# A nanobody interface with an SRPBCC family protein

The target is an SRPBCC family protein from Bacteroidota, possibly a single domain of it: MSVLQARNEAIVNAPISTVWAIITDINLLHKINPGVIKATGRMDKQGEIRTCEMDNRGRKGTMTEKLIELVPEKKTVWAIENDTMGMSKMLKDPRFCFYLEKLGDNKTKIINESYYQPASLMVKIMNALMMKKKMRHIQEKILSNIKSLSEK

The starting binder is a nanobody: QVQLQESGGGLVQAGGSLRLSCAASGRTFRIYDMGWYRQAPGKERELVATIYVTGITNYADSVRGRFTIARDNAKNTVYLQMNSLNPEDTAVYYCNARPPMSYLEDEDDYWGQGTQVTVSS

Backbone model:
């Protein structure tokens, strides 16, 4: 159902267990995801919910996501349950995924993929013109943050 | 690429109402999330109201229930209806246009030049 819209990756000079601990720690999400100022819930058990308080340069809102798939040290898949900022109305079945690959004892590959379908013709046009690029730029920042946190 | 022109500011008594308008030039109006910000003397610019491409609206706590934002895509215009005004609402009000999913920097924002609102007691 969901369509791959953006994919990015990074090489992190840290053990896979370190990267995994970073991406599953709810207390670090505000340092990872742009616009998140506070997060509650859990990111380390399949079926759990996280709720993010968002501040997008003065525009405040909330986003609630469910961890629909978790494979330890390999994969997470998040699905949007609800939001106050219009995202869930623009996108059908949005999924945000991390994949980890062990490259060595202190070297991990992390892949970030974003899946969704535009919910209307207008959003399909917006997606082609700008939203894919914005999503890829967001992924770059997320991966950079994870790399920085993991390599300290 | 997008030009914004505010109008409707002025002097009003406390308890009164004003309606601000922001006319946008360009065929890209309907793909932007629109907002109103304000800046009082000696204060930082703050968000007042947002209306997203989807029609969803959000308001600052200080204006919730008193102010209403609306957009008319056919006229490329966004409005701010301000009711029950008090002296603390005195500020320069700015119209803002931002592409959806612009979480990182202000690089894609467009701003009007502002319109003064003064609320006398």
């Amino acid at each position: 159902m969901s369509v791959l819209q953006a994919r990015n990756e990074a090489i992190v000079n840290a053990p896979i267990s370190t990267v995994w601990a970073i991406i599953t720690d709810i207390n670090l999400l505000h340092k990872i995801n742009p616009g998140v100022i506070k997060a509650t819930g859990r990111m380390d058990k399949q079926g759990e919910i996280r709720t993010c308080e968002m501040d997008n340069r003065g525009r405040k809102g909330t986003m609630t996501e469910k961890l629909i798939e978790l494979v330890p040290e390999k994969k997470t898949v998040w699905a949007i349950e609800n939001d106050t900022m219009g995202m869930s109305k623009m996108l059908k079945d949005p999924r945000f995924c991390f994949y980890l690959e062990k490259l060595g004892d202190n070297k991990t590959k992390i892949i970030n993929e974003s899946y969704y379908q535009p919910a209307s013709l207008m959003v399909k046009i917006m997606n082609a013109l700008m939203m894919k690029k914005k999503m890829r730029h967001i992924q770059e920042k997320i991966l950079s943050n994870i790399k920085s946190l993991s390599e300290k | 690429q997008v030009q914004l022109q505010e109008s409707g500011g002025g002097l009003v008594q406390a308890g009164g109402s004003l309606r601000l308008s922001c006319a946008a030039s360009g065929r890209t109006f309907r793909i932007y999330d629109m907002g109103w910000y304000r800046q009082a003397p000696g204060k930082e610019r703050e968000l007042v109201a947002t209306i997203y491409v989807t029609g969803i609206t959000n308001y600052a706590d200080s204006v919730r229930g008193r102010f209403t934002i609306a957009r008319d895509n056919a006229k490329n215009t966004v409005y701010l209806q301000m009711n029950s005004l008090n002296p603390e609402d005195t500020a320069v009000y700015y119209c803002n246009a931002r592409p959806p999913m612009s979480y990182l920097e202000d690089e894609d924002d467009y701003w009007g030049q502002g319109t003064q609102v003064t609320v006398s007691s």

The site combines methionine-rich helices, including target Met90, Met126 and Met131, with basic side chains, notably Arg57 in a loop, Arg59 in a strand and Lys134 in a helix. Nanobody residues are numbered sequentially, without an antibody numbering scheme.

Every structure and effect described here comes from computational prediction, not measurement. Each trial mutates the best design so far, called the incumbent.

## CDR2 and the CDR3 periphery

Trial 1 makes Thr54Ser/Glu107Met. Thr54 rests on target Met90, while Glu107 has no stable partner. The prediction is greatly impaired binding, so the starting design remains the incumbent. No reliable pose emerges, leaving the cause unresolved.

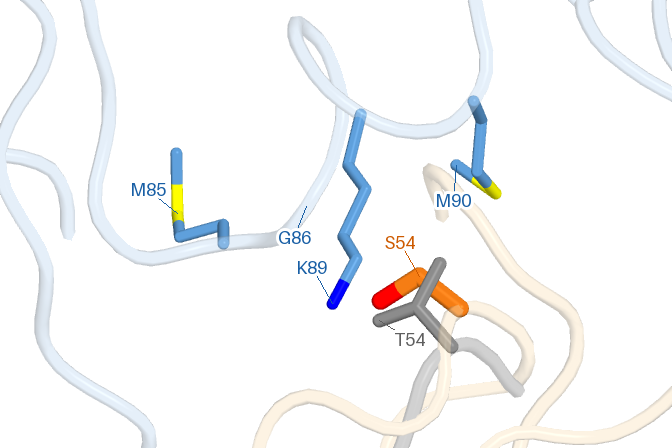
Thr54Ser near target Met85, Gly86, Lys89 and Met90, with the old side chain gray, the new one orange and target residues blue. In every panel, a dashed line is a polar contact in that particular model; some don't hold up in repeat predictions, and the text doesn't count them.

## CDR1 and CDR3 against the helices

Trial 2 makes Ile31Phe in CDR1, where isoleucine touches target Met126 and Met130. Calculations indicate that the mutation favors complex formation, and it is carried forward. Phenylalanine keeps both contacts and adds target Met122 and Ile125. Its broad ring probably covers more of this hydrophobic patch.

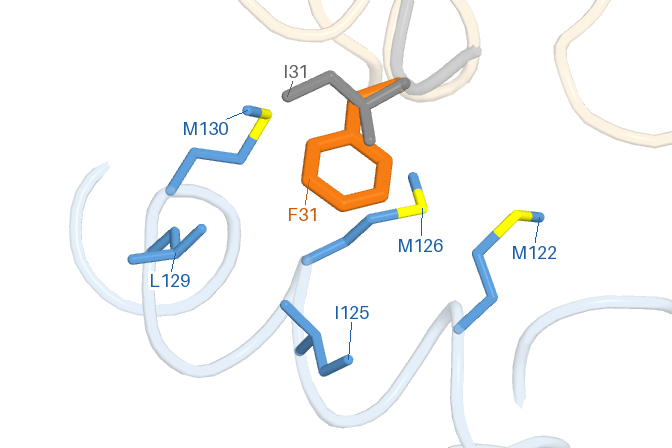
Ile31Phe with target Met122, Ile125, Met126 and Met130.

Trial 3 makes Leu104Val/Glu105Asp in CDR3. Leu104 lies against target Pro34, His137 and Lys141, and Glu105 grazes target Arg57. The pair is predicted to bind better and joins the incumbent. Val104 exchanges His137 for target Ile138, and the Asp105 backbone hydrogen-bonds to Arg57. Binder Met101 also reaches target Leu91 and Tyr116. Shorter side chains may seat the loop better, although their contributions cannot be separated.

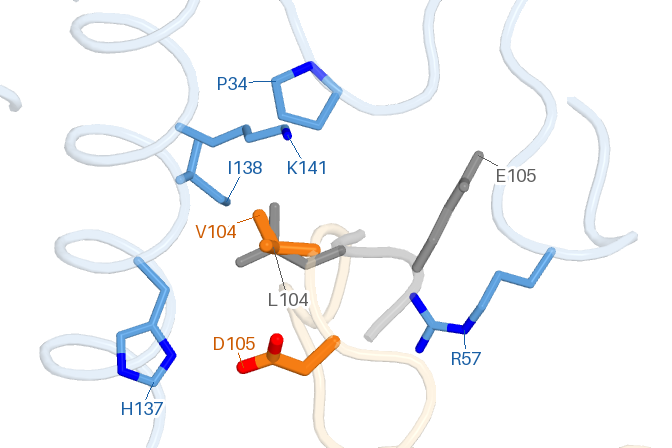
Leu104Val/Glu105Asp with target Pro34, Arg57, His137, Ile138 and Lys141.

Trial 4 makes Thr28Phe at a CDR1 position without a lasting target contact. The modelled binder likely binds as before, and the mutation is dropped. Phe28 reaches target Leu129, but binder Tyr32 loses target Met130, so the changes may cancel.

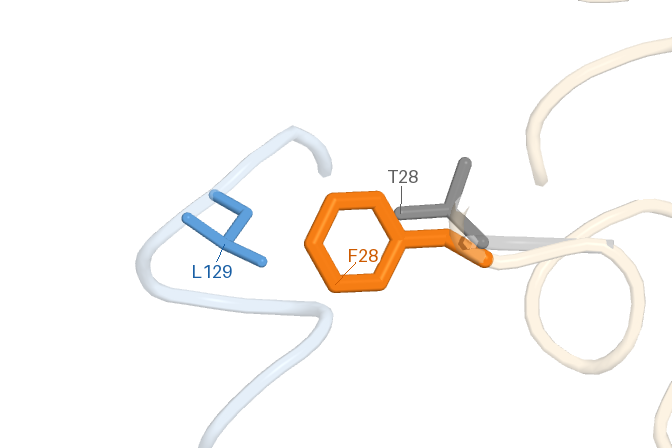
Thr28Phe beside target Leu129.

## The arginine-bearing loop

Trial 5 makes Thr28Phe/Arg98Leu. Thr28 is unengaged, whereas Arg98 in CDR3 hydrogen-bonds to the backbone of target Asn56 and Arg57 and lies against the like-charged Arg57 and Arg59. The model reports impaired binding, and the incumbent stands. Phe28 again meets target Leu129. Leu98 keeps the packing but forfeits the hydrogen bonds, and binder Met101 loses target Leu91 and Tyr116. In this background, those losses may outweigh the relief from charge repulsion.

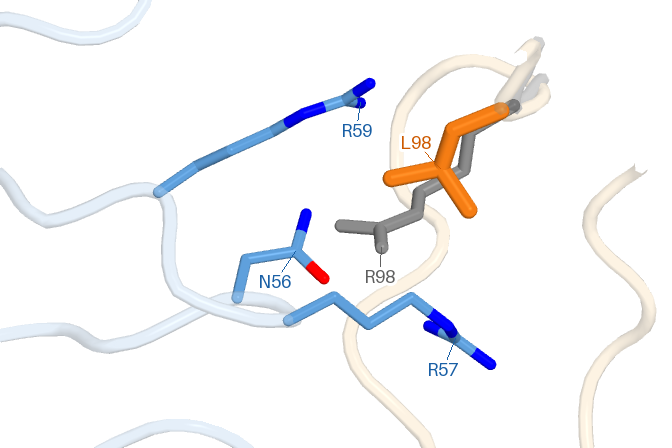
Arg98Leu with target Asn56, Arg57 and Arg59.

Trial 6 makes Arg98Leu/Asp105Glu/Glu107Asp, which restores the original residue at 105. Beforehand, Arg98 and the Asp105 backbone both bond to target Arg57, and Glu107 has no steady partner. Calculations indicate that this combination favors the complex, and it becomes the incumbent.

Leu98 packs against target Arg57 and Arg59, while Glu105 only brushes Arg57. Asp107 forms a backbone hydrogen bond to Arg57 and a salt bridge to target Lys134, and binder Tyr37 and Thr50 gain hydrogen bonds to Arg59. Removing a positive charge plausibly pays when other groups supply polar contacts, but no one mutation can claim the gain.

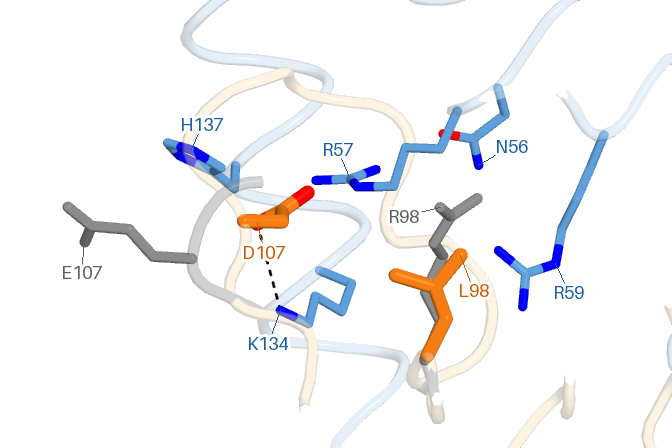
Arg98Leu and Glu107Asp with target Asn56, Arg57, Arg59, Lys134 and His137.

Trial 7 makes Thr50Gln/Val53Phe/Ser102Gln. In CDR2, Thr50 hydrogen-bonds to target Arg59 and Val53 touches target Met126. In CDR3, the Ser102 backbone bonds to target Asn56 and Arg57. The variant is predicted to bind much worse and is discarded. Gln50 keeps only packing, Phe53 shifts to target Met90, and Gln102 scarcely reaches Asn56. The larger side chains may displace the hydrogen-bonding groups.

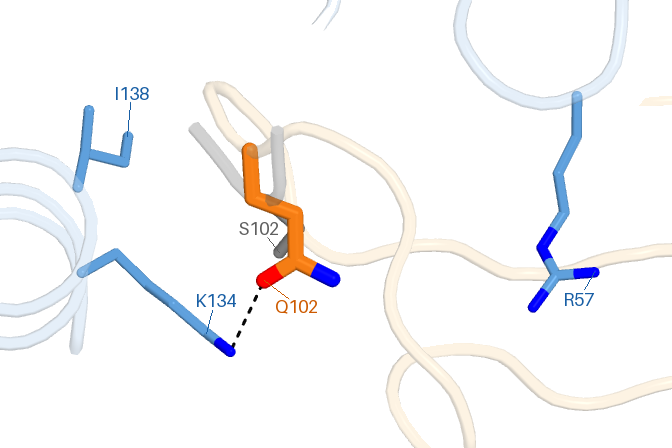
Ser102Gln with target Arg57, Lys134 and Ile138.

## Hydrophobic contacts of CDR1 and CDR3

Trial 8 makes Phe31Met. Phe31 now spans target Met122, Ile125, Met126, Leu129 and Met130. Predicted binding is about as tight as before, and phenylalanine stays. Methionine reaches the same residues, suggesting that hydrophobic reach matters more than aromaticity.

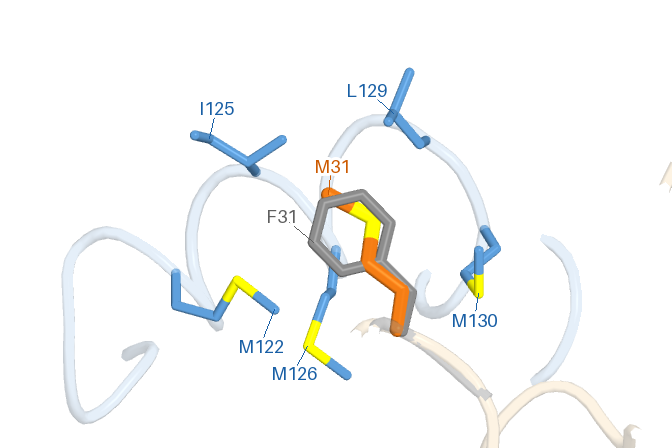
Phe31Met with target Met122, Ile125, Met126, Leu129 and Met130.

Trial 9 makes Tyr103Trp, replacing a ring that lies on target Pro34, Met54 and Asn56. The model shows essentially unaltered binding, so tyrosine is retained. Tryptophan trades Pro34 for target Ile138, apparently an even exchange.

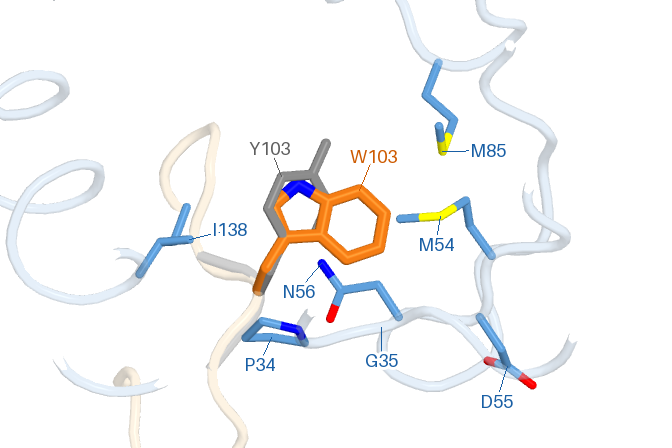
Tyr103Trp with target Pro34, Met54, Asn56 and Ile138.

## The CDR3 turn and neighboring CDR2 contacts

Trial 10 makes Ile56Phe/Ser102Thr/Asp106Ile. Ile56 in CDR2 touches target Lys89, Ser102 bonds to target Asn56 and Arg57, and Asp106 hydrogen-bonds to target His137. Calculations strongly disfavor this complex, and the incumbent stands. Phe56 finds no stable partner, Thr102 moves to target Lys134, and Ile106 packs on target His137 and Ile138. The new packing seems a poor substitute for the lost hydrogen bonds.

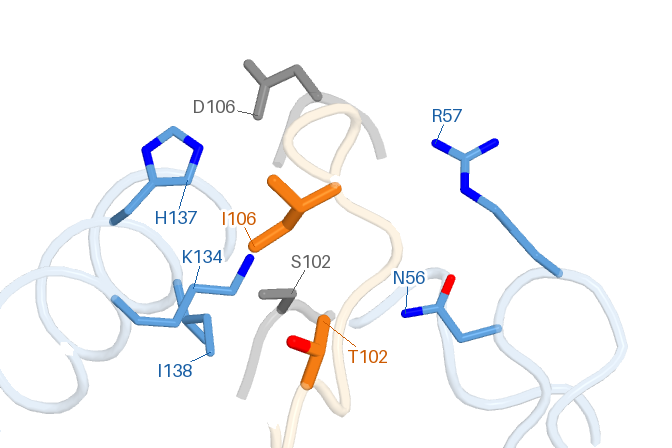
Ser102Thr and Asp106Ile with target Asn56, Arg57, Lys134, His137 and Ile138.

Trial 11 makes Tyr52Val/Pro99Trp/Ser102Gln. Tyr52 rests on target Met85 and Pro99 on target Lys134, while Ser102 holds the Asn56–Arg57 loop. This variant is expected to bind far worse and is set aside. Val52 disengages, Trp99 spreads over target Met126, Met130, Met131 and Lys134, and Gln102 turns toward target Asn33 and Ile138. Extra bulk and the loss of a rigid proline may reshape CDR3.

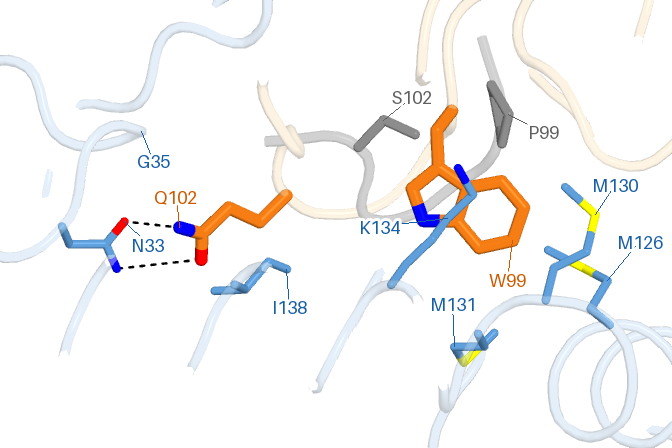
Pro99Trp and Ser102Gln with target Asn33, Met126, Met130, Met131, Lys134 and Ile138.

Trial 12 makes Glu105Tyr, where glutamate has only glancing contact with target Arg57. The modelled binder likely binds much more loosely, so glutamate stays. Tyrosine packs on target Asn56 and Arg57, but CDR2 loses its contacts with target Met85 and Gly86 and the Thr50 hydrogen bond to target Arg59. The ring may shift the whole binder, and losing an acid beside a basic loop may add to the cost.

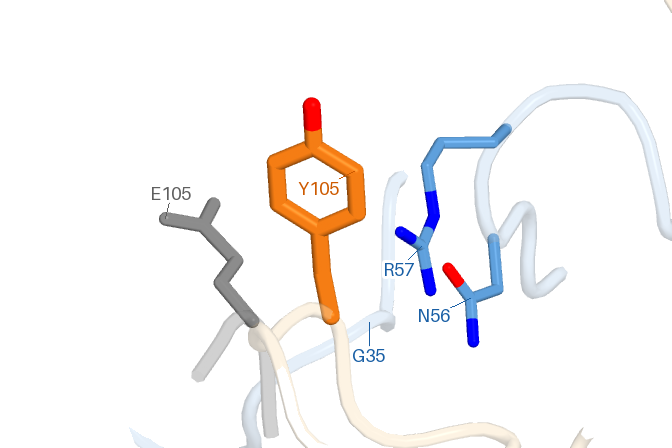
Glu105Tyr with target Gly35, Asn56 and Arg57.

Trial 13 makes Ser102Arg/Tyr103Gly, replacing the serine bonded to target Asn56 and Arg57 and the ring lying on target Pro34, Met54 and Asn56. Predicted binding is severely impaired, and neither mutation is kept. Arg102 instead contacts target Met54 and Lys134, while Gly103 makes only faint contacts. Lost ring packing and added positive charge could both contribute.

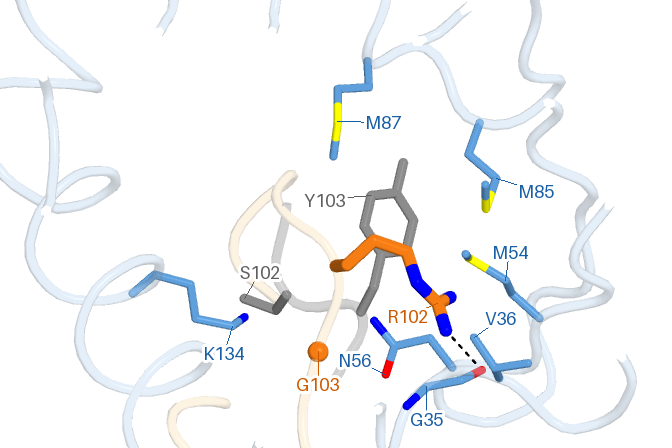
Ser102Arg/Tyr103Gly with target Met54, Asn56, Met85, Met87 and Lys134, the old binder superimposed on the new pose.

## Contacts along the helices

Trial 14 makes Val53Ala, shortening a side chain that touches target Met126. Calculations find it roughly neutral toward complex formation, and valine remains. Alanine hardly reaches Met126, but binder Thr28, Tyr32 and Pro100 gain contact with target Met130, perhaps compensating.

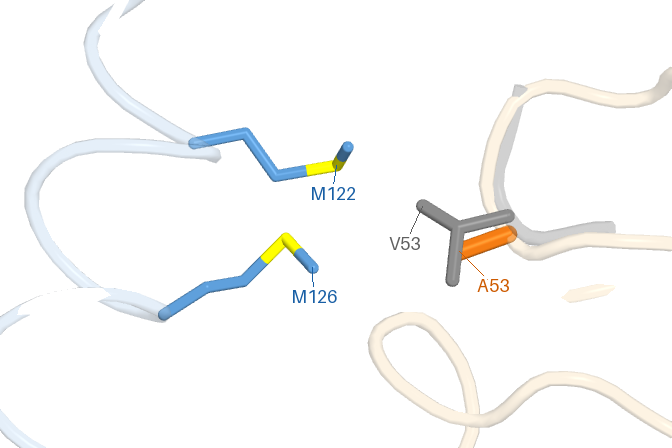
Val53Ala beside target Met122 and Met126.

Trial 15 makes Phe31Ile/Val104Gly/Asp107Glu. Phe31 covers the patch around target Met126, Val104 packs on target Pro34, His137, Ile138 and Lys141, and Asp107 pairs with target Lys134. The variant is predicted to bind far worse and is rejected. Ile31 reaches only target Met126 and Met130, and Gly104 retains just its backbone bond to target Arg57. Glu107 bridges both Lys134 and Lys141, which apparently cannot offset the lost packing.

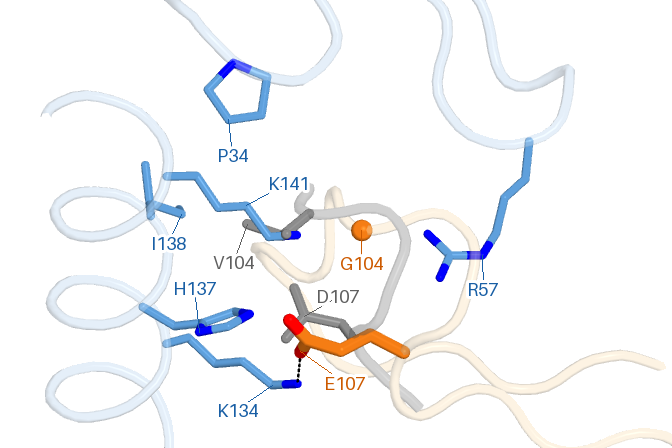
Val104Gly and Asp107Glu with target Pro34, Arg57, Lys134, His137, Ile138 and Lys141.

## What the target favors

The best design comes from trial 6 and carries Ile31Phe/Arg98Leu/Leu104Val/Glu107Asp. Its interface is confidently modelled, and it is predicted to bind far better than the start.

Its sequence is: QVQLQESGGGLVQAGGSLRLSCAASGRTFRFYDMGWYRQAPGKERELVATIYVTGITNYADSVRGRFTIARDNAKNTVYLQMNSLNPEDTAVYYCNALPPMSYVEDDDDYWGQGTQVTVSS

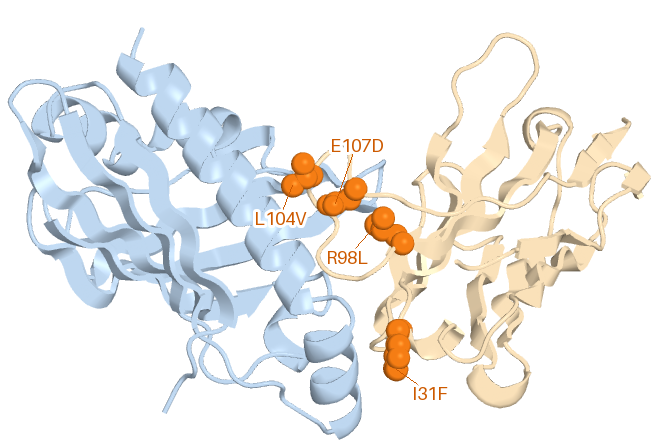
The final complex, with the target pale blue, the binder pale orange and side chains that differ from the start as orange spheres.

The predictions favor hydrophobic coverage of the target's helices. Binder position 31 has the clearest evidence and suits a far-reaching side chain, phenylalanine or methionine. In the best design, Met101 nestles among target Met87, Leu91, Tyr116, Met131 and Met135, though it is never varied. Position 103 accepts tyrosine or tryptophan, and valine serves at 104. Added bulk at 28 brings no predicted gain, and trimming 53 costs little.

Around target Arg57, Arg59 and Lys134, the predictions favor hydrogen bonds and acidic partners, supplied by binder Tyr37, Thr50, Asn96, Asp107 and Asp109. Leucine at 98 is favored only in combination, here with Glu105 and Asp107. Position 105 is best kept acidic, avoiding tyrosine. Larger residues at 102 also look risky: each one tried loses the backbone bonds to target Asn56 and Arg57 and accompanies a large predicted loss, although always alongside other mutations. New contacts are unlikely to help if they come at the expense of this polar network or the packing beside it.